Minibinder design against a bacterial carboxymuconolactone decarboxylase

Target, carboxymuconolactone decarboxylase: MSRYENYSGRIVPRSAPFPDDIQQALDAIMRGNPPLVLFTTLARDPRLFFKFFAAGLLDRGNLTIRQREIVIDRITAQCGAEYEWGVHVATFAEAARLSGEQIRSLTSGTPDDTCWTDSERLLIRLCDSLHADCDVPEQLWDQLATTFTPEAILELLMLAGNYRTVSYLVRSLRLPTEPGAASFADYSGDTAGCTA

Starting minibinder, 87 residues: SELDALIERIRNILSKVSGVTLELDFEGLKIKASRDGKKFEANVINENGKSHDITLKDESDDDDEDEIDELLESFLRVLRVTIQVLQ

Co-folded model of the target and the binder:
């Protein structure tokens, strides 16, 4: 059976049946729901599939779920990766305690928006600096080093890079958005030049 | 990493011993992992009571030691993903 007849993306994902290890990993990840197209696309190559998840940073580490989702949502929004951004907002915003105003700020706003604490503004500035320059200037570095442990900073950098990689995948492969994912249209409504 | 160390410990035991069940605590998860011949099983349960079972087995009649080693590696990859998801 081909789930993907008339599929609009650039690389047709692998269809069931999957190898046993891929199937059981998908069952663990999806908890009985149909697998995401990103995952079934990666399942074309089990080596890439398992490397993708082995490099994942959604496990317990040096960041809270809120800090992690701030970075993920900001980076994916900046990359225009609505597929990944929308899955993360729908899945994790409540657990991360992100308000609609905060999600809108991550999507189309700036770190100067008033809905953030000082440390959260540093995370957004970090994402913006990495996106613009692939680097962190000295003043921002000093603020990060004062606020976060070295281990947390390492994880922040790796997380931002990881979700830029995911953004390449979902955008370049033209993955169709998932049912129930959030959309940029629901959180874009503010003109960047009009609020201050 | 601590997850790498855990996976390596499980690999070392299950590659050598059949008929064993390991019970481990890892970062708030309770993990059971076992081998019975050509069958590898695990259960992972988190602090919230969410759990997932893993079963990989070779149903062929052939006893191929290289096939068993490949099955163990597949089992460990699934176990790693399961631990990551339930954290």
């Amino acid at each position: 059976m081909s789930r993907y007849e008339n599929y609009s993306g650039r690389i047709v994902p692998r269809s069931a049946p999957f190898p046993d290890d891929i199937q059981q990993a998908l069952d663990a990840i999806m908890r009985g729901n149909p697998p995401l197209v990103l995952f079934t696309t990666l399942a074309r190559d089990p080596r890439l599939f398992f490397k993708f998840f082995a490099a994942g940073l959604l496990d317990r580490g040096n960041l809270t779920i809120r800090q992690r989702e701030i970075v993920i949502d900001r980076i994916t929004a900046q990359c225009g990766a609505e597929y990944e951004w929308g899955v993360h907002v729908a899945t994790f915003a409540e657990a991360a305690r992100l308000s609609g105003e905060q999600i809108r700020s991550l999507t189309s706003g700036t770190p100067d928006d008033t809905c953030w604490t000082d440390s959260e503004r540093l995370l957004i500035r970090l994402c913006d600096s990495l996106h613009a320059d692939c680097d962190v200037p000295e003043q921002l570095w000093d603020q990060l080093a004062t606020t976060f442990t070295p281990e947390a900073i390492l994880e922040l950098l790796m997380l931002a890079g990881n979700y830029r990689t995911v953004s390449y995948l979902v955008r370049s492969l033209r993955l169709p958005t998932e049912p129930g994912a959030a959309s940029f249209a629901d959180y874009s409504g503010d003109t960047a030049g009009c609020t201050a | 990493s601590e997850l790498d160390a855990l996976i390596e410990r499980i690999r070392n035991i299950l590659s050598k011993v059949s008929g064993v069940t390991l019970e481990l605590d890892f970062e708030g998860l309770k993990i059971k992992a076992s081998r019975d011949g050509k069958k590898f099983e695990a259960n992972v349960i988190n602090e919230n009571g969410k759990s997932h079972d893993i079963t990989l087995k070779d149903e062929s009649d052939d006893d191929d030691e290289d096939e068993i080693d490949e099955l163990l590696e597949s089992f460990l990859r699934v176990l790693r993903v399961t631990i990551q998801v339930l954290q």

The site on the target comprised helical residues Asp21, Gln24, Ala25, Asp27, Ala28, Ile29, Phe50, Phe53 and Ala54, and loop residues Arg31, Gly56, Leu58, Asp59 and Arg60. The starting binder met it mainly through helix 2 and strand 4. All structures and outcomes described here came from computation, not from measurement. In each round, one substitution was made in the best binder so far, the incumbent, and compared with it.

Round 1. T55N, on strand 4, left the ranking essentially unchanged. Both threonine and asparagine made a backbone hydrogen bond to the target's Gln24, which probably explained why the side chain mattered little. The binder's Val81 also picked up a contact with target Phe53, to no evident benefit. The starting design remained the incumbent.

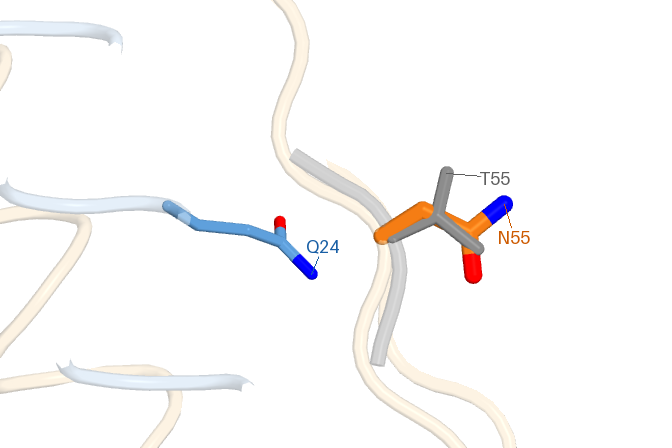
T55N beside target Gln24, with the old side chain in gray, the new one in orange and the target in blue. The close-ups each come from a single predicted structure, whose polar contacts are dashed; the text goes by what most predictions agree on, which may be fewer bonds.

Round 2. L56Y, also on strand 4, gave a large predicted loss. Leucine had rested against the target's Asp20 and Asp21, whereas the tyrosine variant could not be placed reliably on the target. The ring may have been too bulky for this spot, and Leu56 stayed.

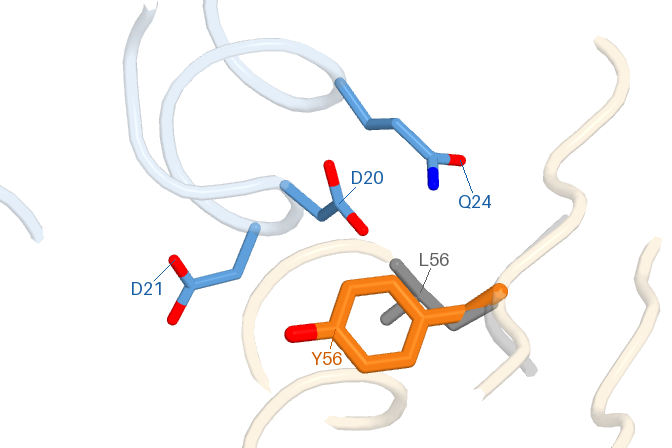
L56Y with target Asp20, Asp21 and Gln24.

Round 3. L86Y, at the end of helix 2, produced a predicted gain. Leucine had only grazed the target's Arg31, while tyrosine lay against both Arg31 and Ala28. New contacts also formed between binder Val81 and target Phe53, and between binder Gln84 and target Asp59. An aromatic ring offers a broad face to an arginine side chain, which plausibly suited this partly polar edge. The variant became the incumbent.

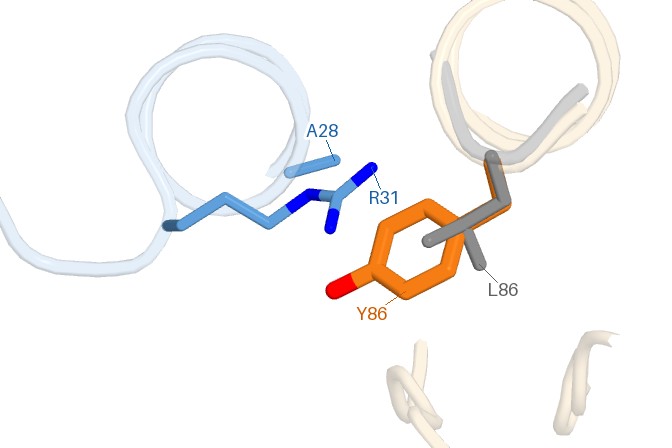
L86Y with target Ala28 and Arg31.

Round 4. H52F, on strand 4, outperformed the incumbent in silico. Histidine had touched the target's Asp27 and Ala28, and phenylalanine kept both while also reaching Gln24. A nonpolar ring probably made a better cover for the alanine and the neighboring side-chain carbons. The substitution was carried forward, although the contacts just acquired by the binder's Val81 and Gln84 disappeared.

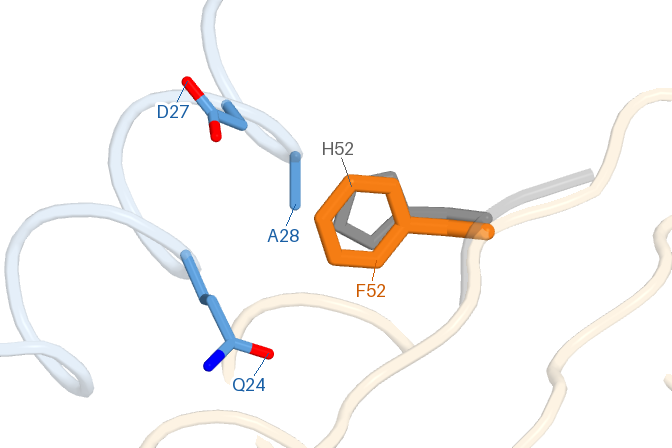
H52F with target Gln24, Asp27 and Ala28.

Round 5. With F52M, predicted binding was weaker. Methionine held on to the target's Gln24 and Ala28 but lost Asp27, while binder Gln84 regained target Asp59. A flexible chain seemed to cover this stretch of helix less well than a flat ring, and Phe52 was retained.

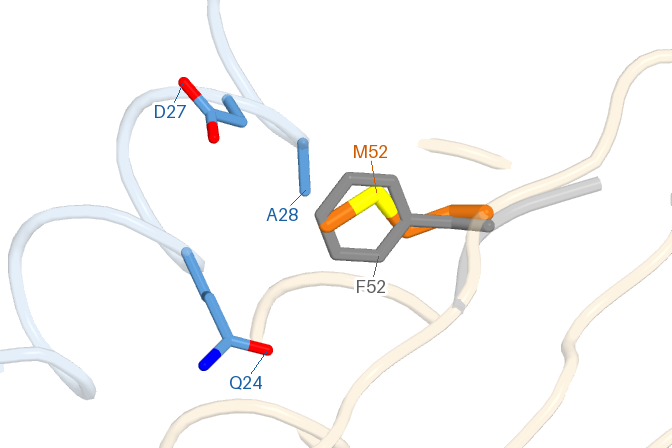
F52M with target Gln24, Asp27 and Ala28.

Round 6. Y86E ranked far worse. Tyrosine had covered the target's Ala28 and Arg31, but with glutamate no dependable bound arrangement emerged. Although glutamate could in principle pair with arginine, the result suggested that this position depended more on packing surface than on opposite charge. Tyr86 stayed.

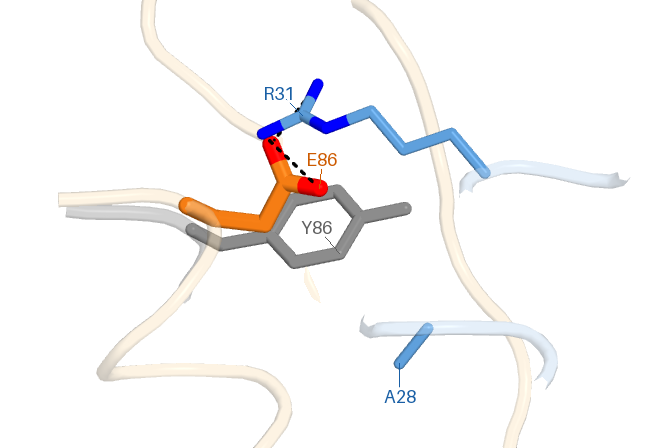
Y86E with target Ala28 and Arg31.

Round 7. T82V, in helix 2, brought neither a predicted gain nor a loss. Threonine had sat against the target's Ala28, which valine merely brushed, while binder Val81 gained a contact with target Ala25. The two side chains are similar in shape, and the small shifts may have offset each other. Thr82 was kept.

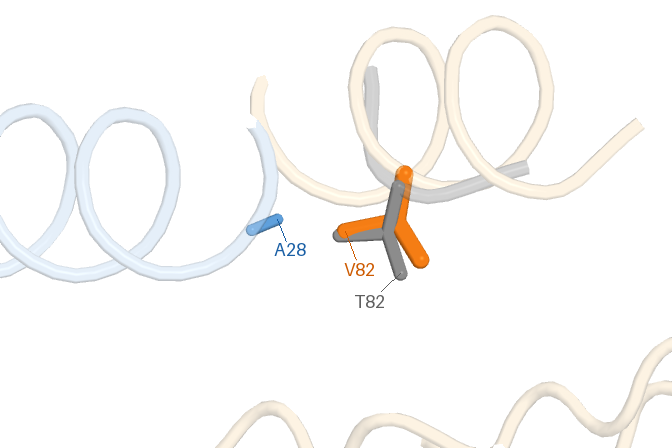
T82V beside target Ala28.

Round 8. F52K was predicted to destabilize the complex. Lysine still lay along the target's Asp27 and Ala28, but it lost Gln24 and formed no salt bridge with the aspartate. A positive charge apparently could not make up for the missing ring, and the incumbent stood.

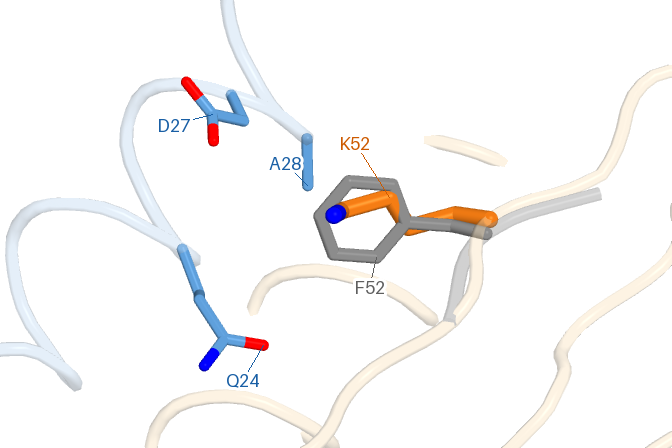
F52K with target Gln24, Asp27 and Ala28.

Round 9. E27Q, in a binder loop, ranked level with the incumbent. In these models, glutamate and glutamine alike made only glancing contact with the target's Arg60. The negative charge therefore seemed to contribute little, and the substitution was not adopted.

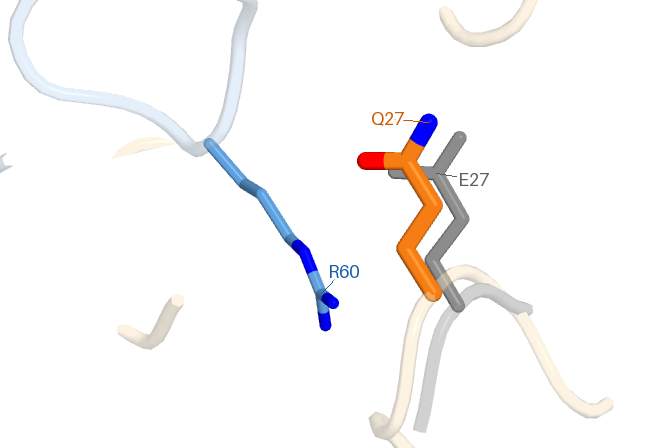
E27Q beside target Arg60.

Round 10. E27K left predicted binding about the same. Lysine skimmed the target's Arg60, as glutamate had. Tolerance of a full charge reversal next to an arginine suggested that this side chain lay at the margin of the interface. The binder kept Glu27.

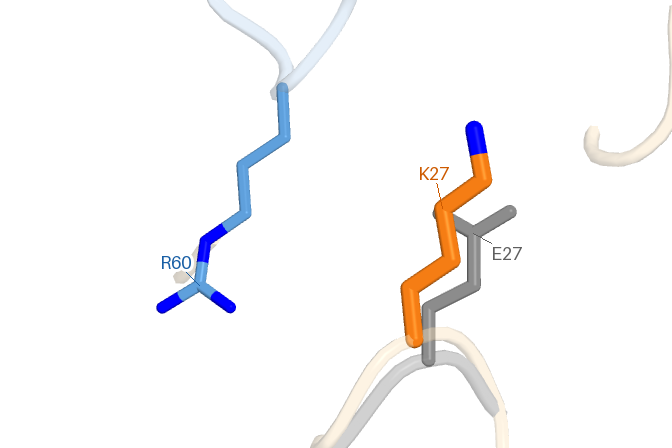
E27K beside target Arg60.

Round 11. V78F, in helix 2, underperformed by a wide margin in silico. Valine had nestled among the target's Asp21, Gln24 and Phe50, and the phenylalanine variant yielded no trustworthy model of the complex. The likeliest reading was that this central space had room only for a small side chain. Val78 remained.

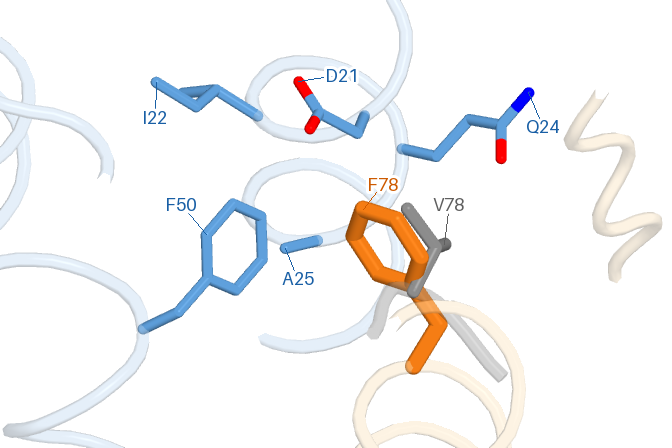
V78F with target Asp21, Ile22, Gln24, Ala25 and Phe50.

Round 12. L56Y, now made in the binder carrying Phe52 and Tyr86, again ranked far worse. This time tyrosine could be placed: it kept leucine's contacts with the target's Asp20 and Asp21 and added a hydrogen bond to the Asp21 backbone. These contacts did not explain the loss, though crowding remained a possibility. Leu56 was retained.

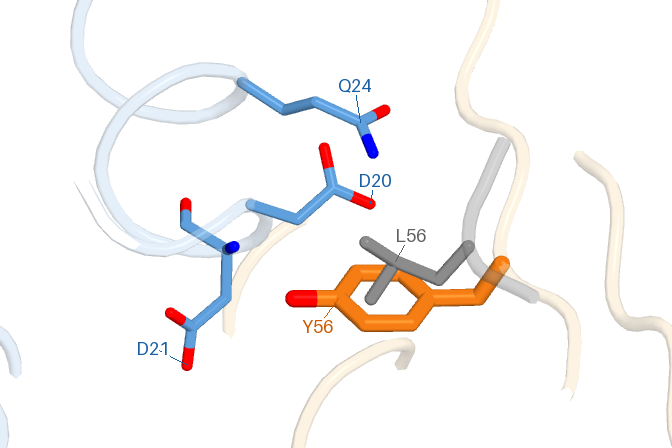
L56Y with target Asp20, Asp21 and Gln24.

Round 13. F52Y made predicted binding much weaker. Like phenylalanine, tyrosine covered the target's Gln24, Asp27 and Ala28, and it also formed a hydrogen bond to the Gln24 backbone. Nothing in those contacts accounted for the drop. One possibility was that accommodating the hydroxyl cost more than the new bond returned. Phe52 stayed.

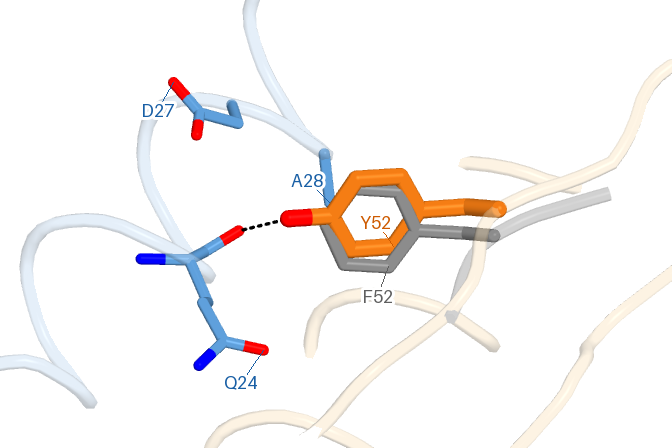
F52Y with target Gln24, Asp27 and Ala28.

Round 14. V85I, in helix 2, resulted in a predicted loss. Valine had fitted against the target's Ala28 and Ile29 and made a backbone hydrogen bond to Arg31, whereas isoleucine kept only Ile29. The extra carbon may have nudged the end of the helix away from the target. Val85 was kept.

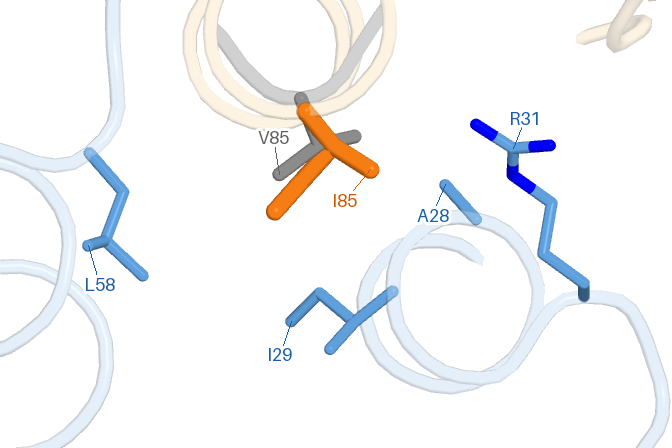
V85I with target Ala28, Ile29, Arg31 and Leu58.

Round 15. R77M, in helix 2, ranked worse. Arginine had both formed a salt bridge with the target's Asp21 and leaned on Phe50. Methionine preserved only the Phe50 contact, which pointed to the charge pair as a useful part of the interface. The incumbent was unchanged.

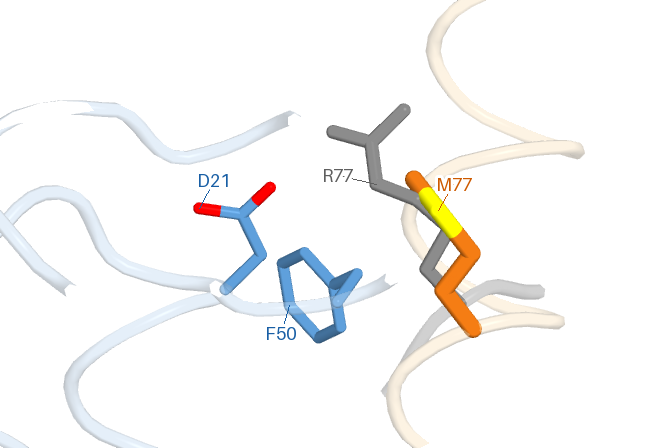
R77M with target Asp21 and Phe50.

Round 16. R77E was predicted to destabilize the complex severely. Glutamate still touched the target's Phe50, and binder Gln84 picked up target Asp59, but the salt bridge was gone. Repulsion from the target's Asp21 would explain why an acidic residue fared worse than neutral methionine. Arg77 stayed.

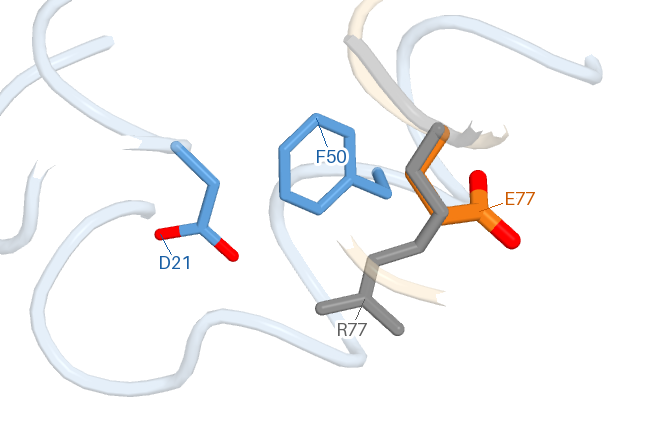
R77E with target Asp21 and Phe50.

Round 17. With K50E, on strand 4, predicted binding was stronger. Lysine had made no lasting contact with the target, while glutamate formed a salt bridge with its Arg31. The reversal probably helped by replacing a like charge near that arginine with a partner for it. This variant became the incumbent.

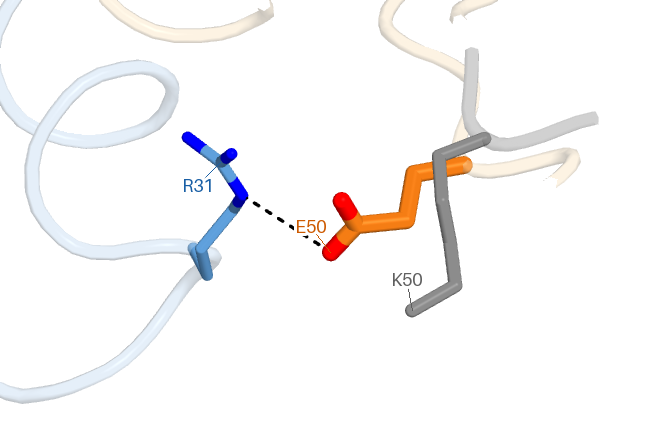
K50E beside target Arg31.

The best design overall was the one from round 17, which combined L86Y, H52F and K50E. It ranked far better than the starting binder, and its interface was predicted with confidence.

Final minibinder: SELDALIERIRNILSKVSGVTLELDFEGLKIKASRDGKKFEANVINENGESFDITLKDESDDDDEDEIDELLESFLRVLRVTIQVYQ

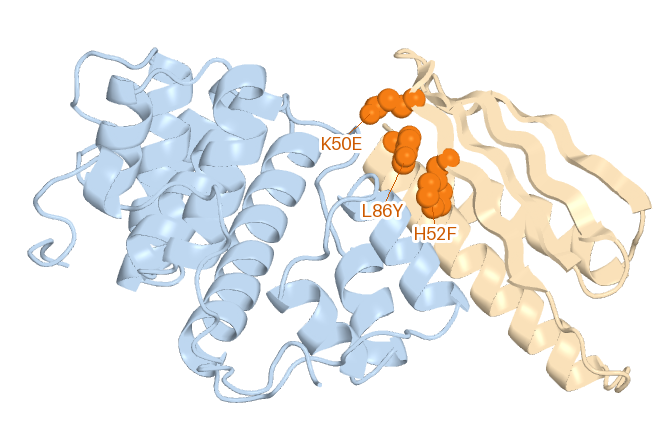
The whole final complex, with the target in pale blue, the binder in pale orange and the side chains that differ from the start as orange spheres.

Against this target, the predictions favored compact side chains along the binder's helix 2. Val78, Val81, Thr82 and Val85 together covered the nonpolar patch formed by the target's Ala28, Ile29 and Phe50. Beside them, aromatic rings were preferred at two binder positions: phenylalanine at 52, over target Gln24, Asp27 and Ala28, and tyrosine at 86, against target Ala28 and Arg31.

The predictions also favored complementary charges where a salt bridge could form, with binder Arg77 facing target Asp21 and binder Glu50 facing target Arg31. The final model held further polar links, from the binder's Ser74 to the target's Asp21, from its Gln84 to the target's Phe53 backbone, and from its Glu47 and Gln87 to the target's Arg60, although no round tested them.

The changes to avoid in the binder, on these predictions, were added bulk at Leu56, Val78 or Val85, methionine, lysine or tyrosine in place of Phe52, glutamate at 86, and removal or especially reversal of the positive charge at 77. The substitutions tried at binder positions 27, 55 and 82 were tolerated but offered no predicted gain.